The target was the sulfur reduction protein DsrE from Bacteroidota, or possibly one domain of it. Its site combined a helix, loops and short stretches of strand, with acidic and basic side chains beside a small hydrophobic patch. The binder was a nanobody.

Target sequence: MKTIFYSTVVIVMTLFTSCGSLAQNTVDTNKNNYVVLTKKVPQLEPIILTAEALKEEDGSNFGQFEVIICGKEIGDITDSSKMNGFIVRAENVGVKLVACGFSLNKFKVDTTKVPDEMKTVENGILYNLQLQKKGYNSLSL

Starting nanobody: QVQLVESGGALVQPGGSLRLSCAASGFTVSRRSMRWYRQAPGKEREWVAGMRRFDGDTSYEDSVKGRFTISRDDARNTVYLQMNSLKPEDTAVYYCNVLVKERYWGQGTQVTVSS

This is the structural model for those sequences.
């Protein structure tokens, strides 16, 4: 049972070095970071439930959790009756909701009705791959 | 009980500056995205500025970019809108807004820009 004690010391040393004062815009590589790409608003239900479970499981190791919404049904994000509950729950757990600007444009969504709680990126597929390059655990539905 | 109280609206000359305050209770401003809207007489309420909970990211309607700044004081549970280089077309009732269970609005504060 001696091997467990040295793992604890290593973890403490790693946490100390991750507290750098200059990195405001960098992803904390000592944490578990997640990105999910979905094409359907109703899938936000199981996605947010997953984020809640991972937050409990990871504890202090829970990092960023981002959800990118793309595809032809993206217009559903403009329906406040569908989206308001998800926005509140996402903010409670620490889920960032991201809209794909390419999809908004291609499917002629009225962008004035997109919740401004959501970040819009130019291309959700590119953004997903950029996050994967930063070591995010990725799932596409 | 969620409550938003706007203050700081006044009559100012064109080119002047004004800071609006939105005092919040019943929730913590740092845990929600916060937003400013305005409504000119006879017009629909329009979005002016927002601050997203995550990243501290701010965004502005095109006509106010570079003139207006949204900010937050977590110790006072208050959101601000700093308005510089004010124009007559900025005349409106200004509202802050939050989504908690539903969208909540304050009663508004009147800003009038005229000579």

Residues are numbered sequentially along each chain, not by an antibody scheme. All structures and effects on binding were computed, so they are plausible estimates rather than measurements.

At the start, the binder's CDR1 hydrogen-bonded to the target helix, R32 to N92 and S33 to E91, while its R35 formed salt bridges with target D116 and E117. In CDR2, F54 lay against the target around G94, and D55 paired with target K96. CDR3 placed L99 on the hydrophobic patch and R103 against target E117.

The first variant carried L99→M in CDR3, and it was predicted to weaken binding greatly. Leucine had rested on target N84, I87 and V88, whereas with methionine the nanobody could not be placed reliably. Both are hydrophobic, so the patch may have favored leucine's compact, branched shape over a flexible chain. The starting design was retained.

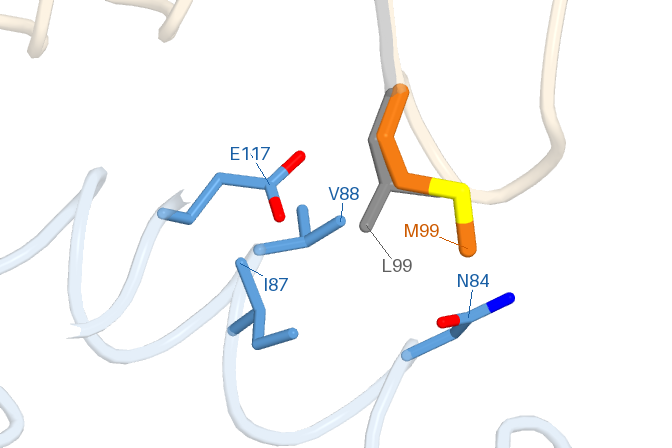
L99→M is overlaid on the earlier pose, with the old side chain gray, the new one orange, and target N84, I87, V88 and E117 blue. Here and below, any dashes link polar atoms that lie close in one sampled model; the text counts only contacts that most of the models share.

With R35→N in CDR1 and V100→A in CDR3, the modelled interaction got much stronger. Asparagine gave up the salt bridges to target D116 and E117 and only grazed them, while position 100 remained marginal to target V88. The binder shifted: its R52 lost a hydrogen bond to the backbone of target D116 and its packing against M118, but framework Y37 gained a hydrogen bond to D116. Smaller side chains perhaps allowed a better overall fit. Both changes were carried forward.

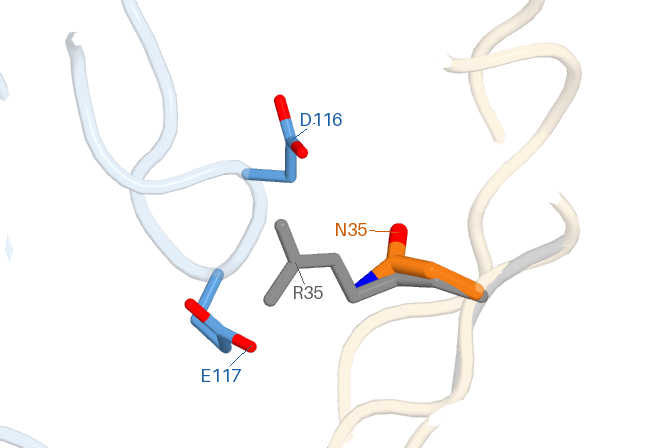
R35→N is shown beside target D116 and E117, with the old binder laid onto the new pose.

F54→P in CDR2 was expected to reduce affinity sharply relative to the best design so far. The phenyl ring had covered target E91, G94, V95 and K96, and no trustworthy complex emerged with proline. Proline offers less surface and restricts the backbone, either of which could have unsettled this version of the loop. F54 stayed.

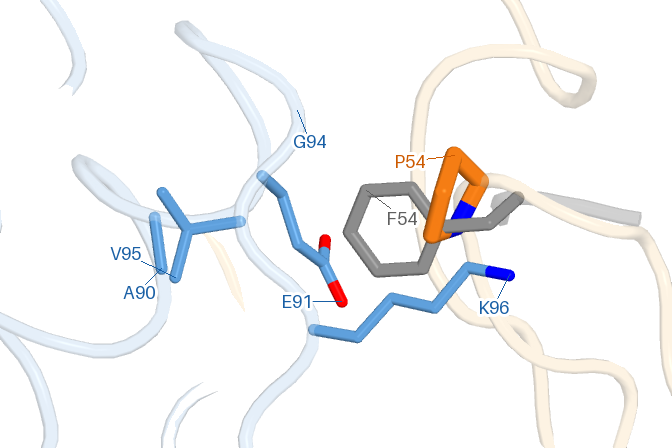
F54→P is superimposed on the earlier pose near target A90, E91, G94, V95 and K96.

Two CDR2 changes, D57→T and S59→T, were together predicted to weaken binding severely. D57 had only brushed target K119, and S59 had no consistent partner, so the contacts did not explain why the binding geometry became uncertain. Neither threonine was kept.

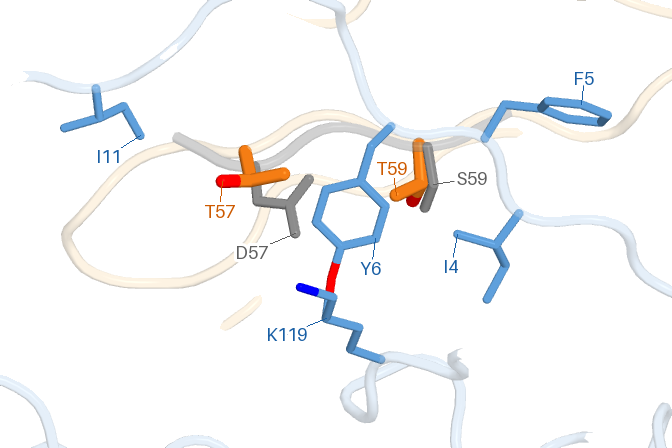
D57→T and S59→T are overlaid on the earlier pose with target I4, F5, Y6, I11 and K119.

The next variant combined R31→S in CDR1 with R52→Y and D57→E in CDR2, and it was predicted to strengthen binding. Where R52 had leaned on target K119, tyrosine spread across E117, M118 and K119. Glutamate, one methylene longer than aspartate, turned a glancing contact with target K119 into a salt bridge. Position 31 stayed at the fringe of target E91. The broader packing and new charge pair offered a likely explanation, although no change was tested alone. All three entered the best design so far.

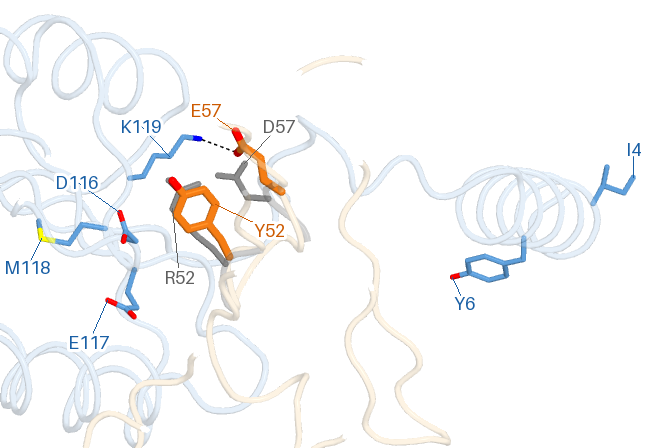
R52→Y and D57→E appear with target I4, Y6, D116, E117, M118 and K119.

Tyrosine went into each CDR with R32→Y, D55→Y and L99→Y, and the modelled interaction got far weaker. The replaced residues had supplied a hydrogen bond to target N92, a salt bridge to K96 and the packing on the hydrophobic patch. With no dependable structure for the variant, the loss could not be traced to any one ring, and all were discarded.

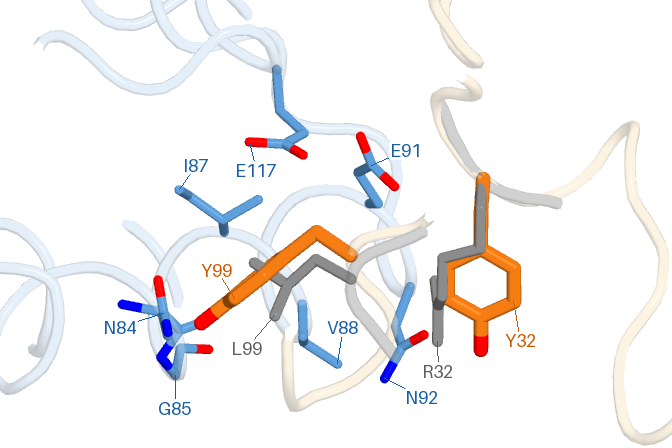
L99→Y and R32→Y are laid onto the earlier pose beside target N84, G85, I87, V88, E91, N92 and E117.

The single CDR1 change S33→K was expected to reduce affinity substantially. Its backbone still hydrogen-bonded to target E91, but the bond from the serine hydroxyl was gone. Lysine reached instead to the backbone of target D116, while binder Y52 lost its packing against target E117 and K119. A positive charge might seem suited to such acidic surroundings, yet a short polar side chain apparently fitted better. Serine remained.

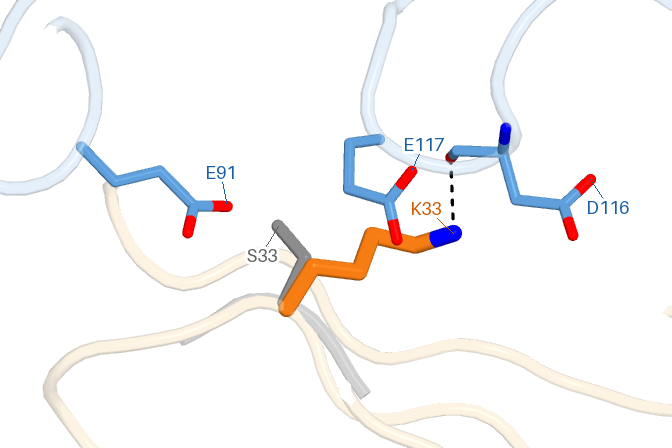
S33→K is shown among target E91, D116 and E117.

Pairing E57→Q with L99→T was predicted to weaken binding markedly, and the pair was dropped. No convincing placement was found. Glutamine lacks the charge that had paired with target K119, and threonine offers less hydrocarbon than leucine to target I87 and V88, so either change could have been responsible.

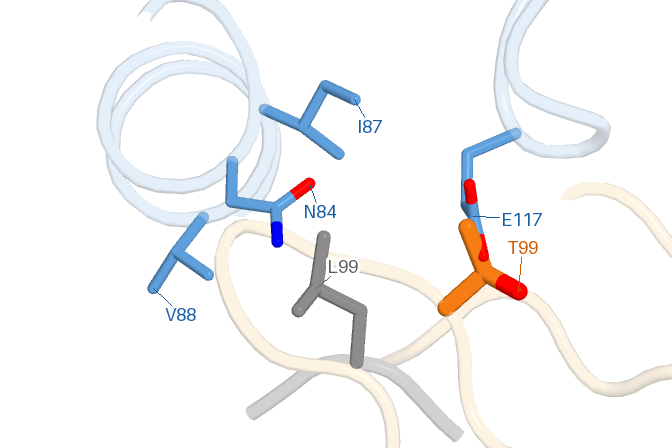
L99→T is superimposed on the earlier pose against target N84, I87, V88 and E117.

After A100→S in CDR3, the modelled interaction became much weaker. Alanine had scarcely reached target V88, yet adding a hydroxyl left the nanobody without a reliable position. So faint a contact did not account for the result. A100 was retained.

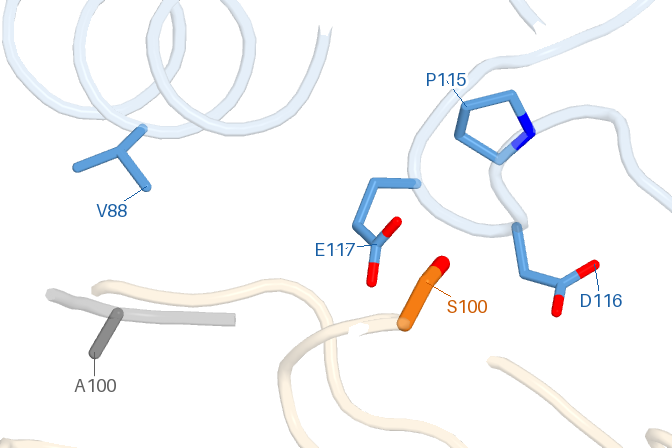
A100→S is overlaid on the earlier pose near target V88, P115, D116 and E117.

A variant with S33→I and L99→F was expected to have greatly reduced affinity. Isoleucine cannot make serine's side-chain hydrogen bond to target E91, and phenylalanine may have been the wrong shape for leucine's place on the helix. These remained inferences, since the complex could not be modelled with confidence. Neither change was adopted.

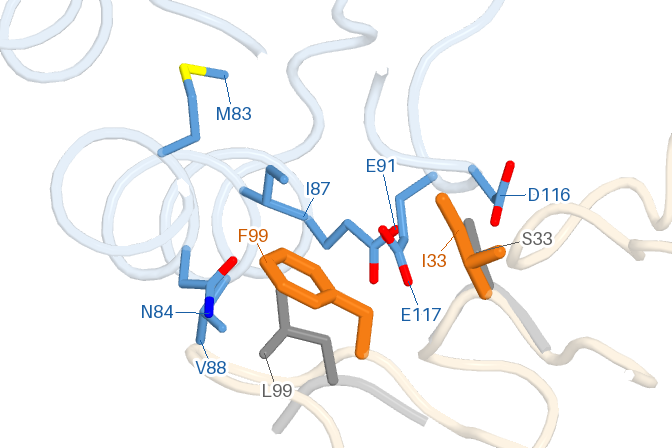
S33→I and L99→F are laid onto the earlier pose with target M83, N84, I87, V88, E91, D116 and E117.

R32→K together with A100→F was predicted to weaken binding considerably. Lysine exchanged the hydrogen bond to target N92 for a salt bridge with E91. Phenylalanine, despite its size, still only skimmed target V88, and neighboring binder L99 lost its packing there while gaining contact with target E117. The new charge pair seemingly did not repay the lost helix contacts, and the variant was set aside.

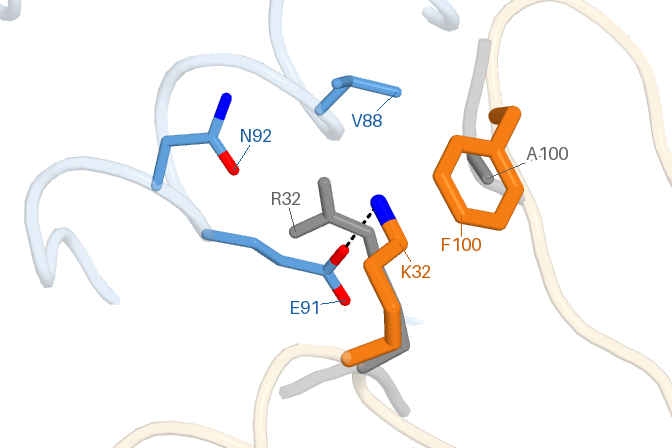
R32→K and A100→F appear beside target V88, E91 and N92.

The modelled interaction for R32→N, Y52→F and F54→S was far weaker than for the best design so far. N32 lost the hydrogen bond to target N92, and S54 touched target G94 and K96 but no longer packed against E91 or V95. F52 kept tyrosine's partners and added target K96, which also paired with binder E57. However, binder R53 came near target K55, and binder D55 near target E66. Like-charge repulsion and lost helix contacts may have outweighed the gains, and none of the changes was kept.

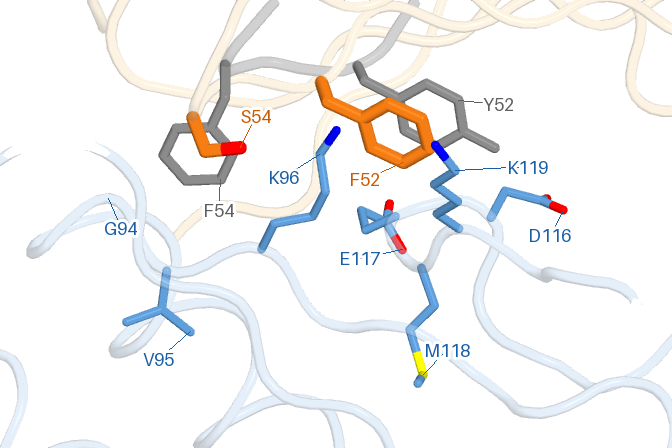
Y52→F and F54→S are shown with target G94, V95, K96, D116, E117, M118 and K119.

N35→R restored the starting residue in CDR1 and was expected to reduce affinity steeply. Arginine regained a salt bridge to target E117, but binder Y37 lost its hydrogen bond to target D116, and binder D55 its salt bridge to target K96. This variant isolated position 35, suggesting that the long side chain cost more elsewhere than it gained locally. Asparagine stayed.

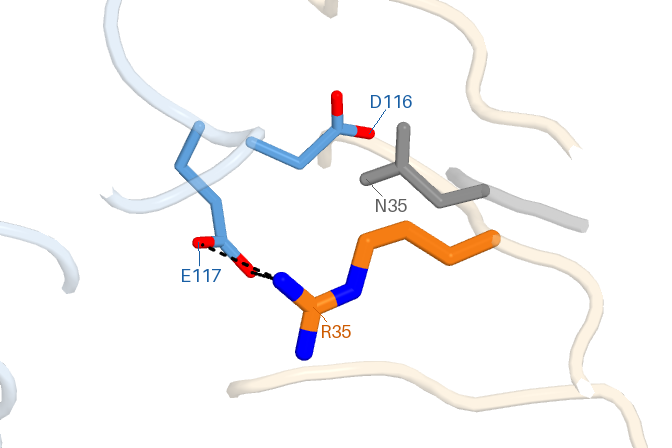
N35→R is drawn next to target D116 and E117.

F54→P was then tried on the best design so far, and it was predicted to strengthen binding. Proline packed only against target G94 and K96, giving up E91 and V95. In return, target K96 gained packing from binder D55 and a salt bridge from binder E57, while binder L99 reached target E117. The same change had fared very badly before S31, Y52 and E57 were present, so its effect depended on that background. Perhaps the remodelled CDR2 could now close around target K96 without the phenyl ring. Proline was carried forward.

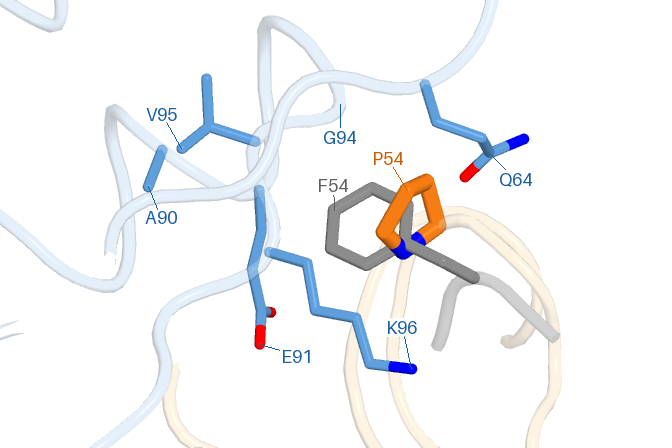
F54→P appears with target Q64, A90, E91, G94, V95 and K96.

With S33→P in CDR1 and R103→K in CDR3, the modelled interaction got much weaker, and no credible arrangement emerged. Proline has neither a hydroxyl nor a backbone NH, so it probably could not reproduce serine's bonding to target E91. Lysine kept the charge that had paired with target E117, but lacked arginine's reach and broad hydrogen-bonding group. Both changes were rejected.

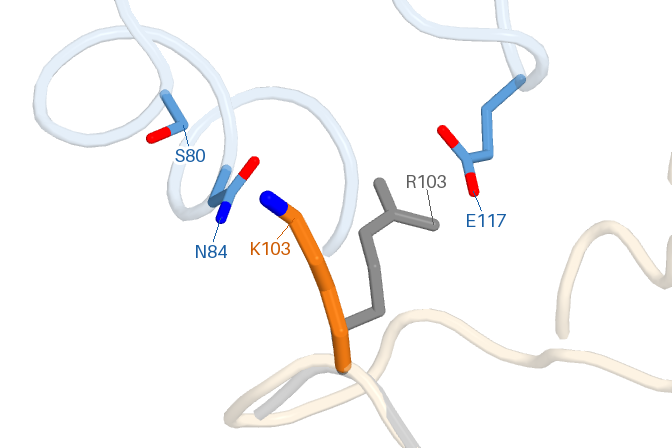
R103→K is overlaid on the earlier pose near target S80, N84 and E117.

The combination of D55→R, E57→R and R103→I was predicted to weaken binding drastically and was not kept. It put positive charges where acids had paired with target K96 and K119, and removed the charged partner of target E117. Repulsion and lost salt bridges were plausible causes, though the variant's placement was too uncertain to show them.

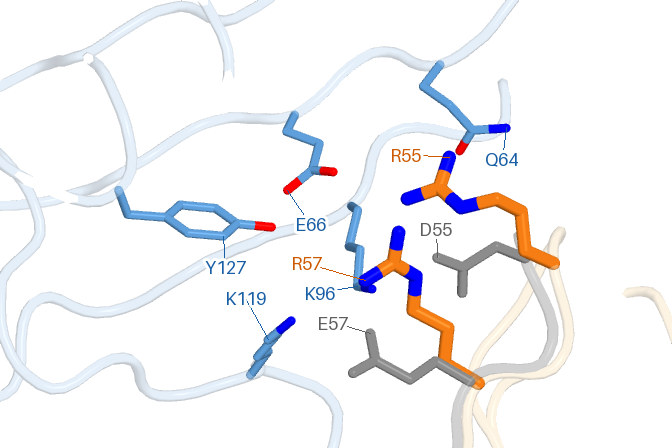
E57→R and D55→R are superimposed on the earlier pose with target Q64, E66, K96, K119 and Y127.

The best design overall carried R31→S, R35→N, R52→Y, F54→P, D57→E and V100→A. It was predicted to bind far more strongly than the start, with a confidently modelled interface.

Final nanobody: QVQLVESGGALVQPGGSLRLSCAASGFTVSSRSMNWYRQAPGKEREWVAGMYRPDGETSYEDSVKGRFTISRDDARNTVYLQMNSLKPEDTAVYYCNVLAKERYWGQGTQVTVSS

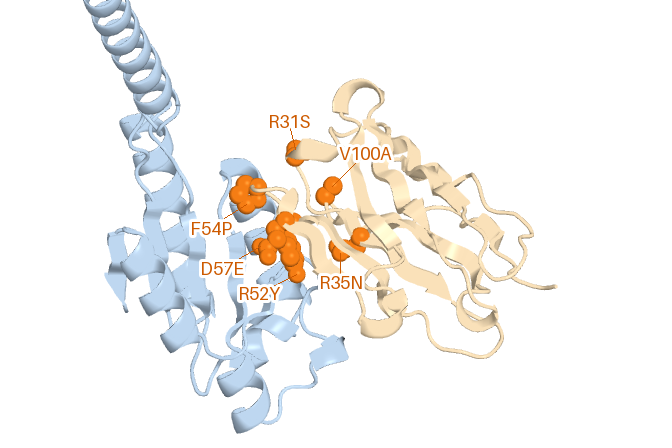
The whole final complex is shown with the target pale blue, the binder pale orange, and side chains that differ from the start as orange spheres.

Taken together, the predictions favored a binder that held the target helix through R32 at N92, a small hydrogen-bonding S33 at E91, and leucine at 99 on N84, I87 and V88. They favored acids at binder positions 55 and 57 facing target K96 and K119, an aromatic Y52 lying across target K96 and E117 to K119, and R103 paired with target E117. Target D116 was best met by framework Y37 and W47, with a modest asparagine at binder position 35. Alanine was preferred to serine at 100, and proline at 54 helped only once S31, Y52 and E57 were in place.

The predictions disfavored long basic side chains at binder positions 33 and 35, despite the nearby target acids. They also went against every variant that replaced R32, L99 or R103, or removed the negative charge at 55 or 57, although most of those changes came in combinations. An added salt bridge was favored only when the rest of the interface held around it.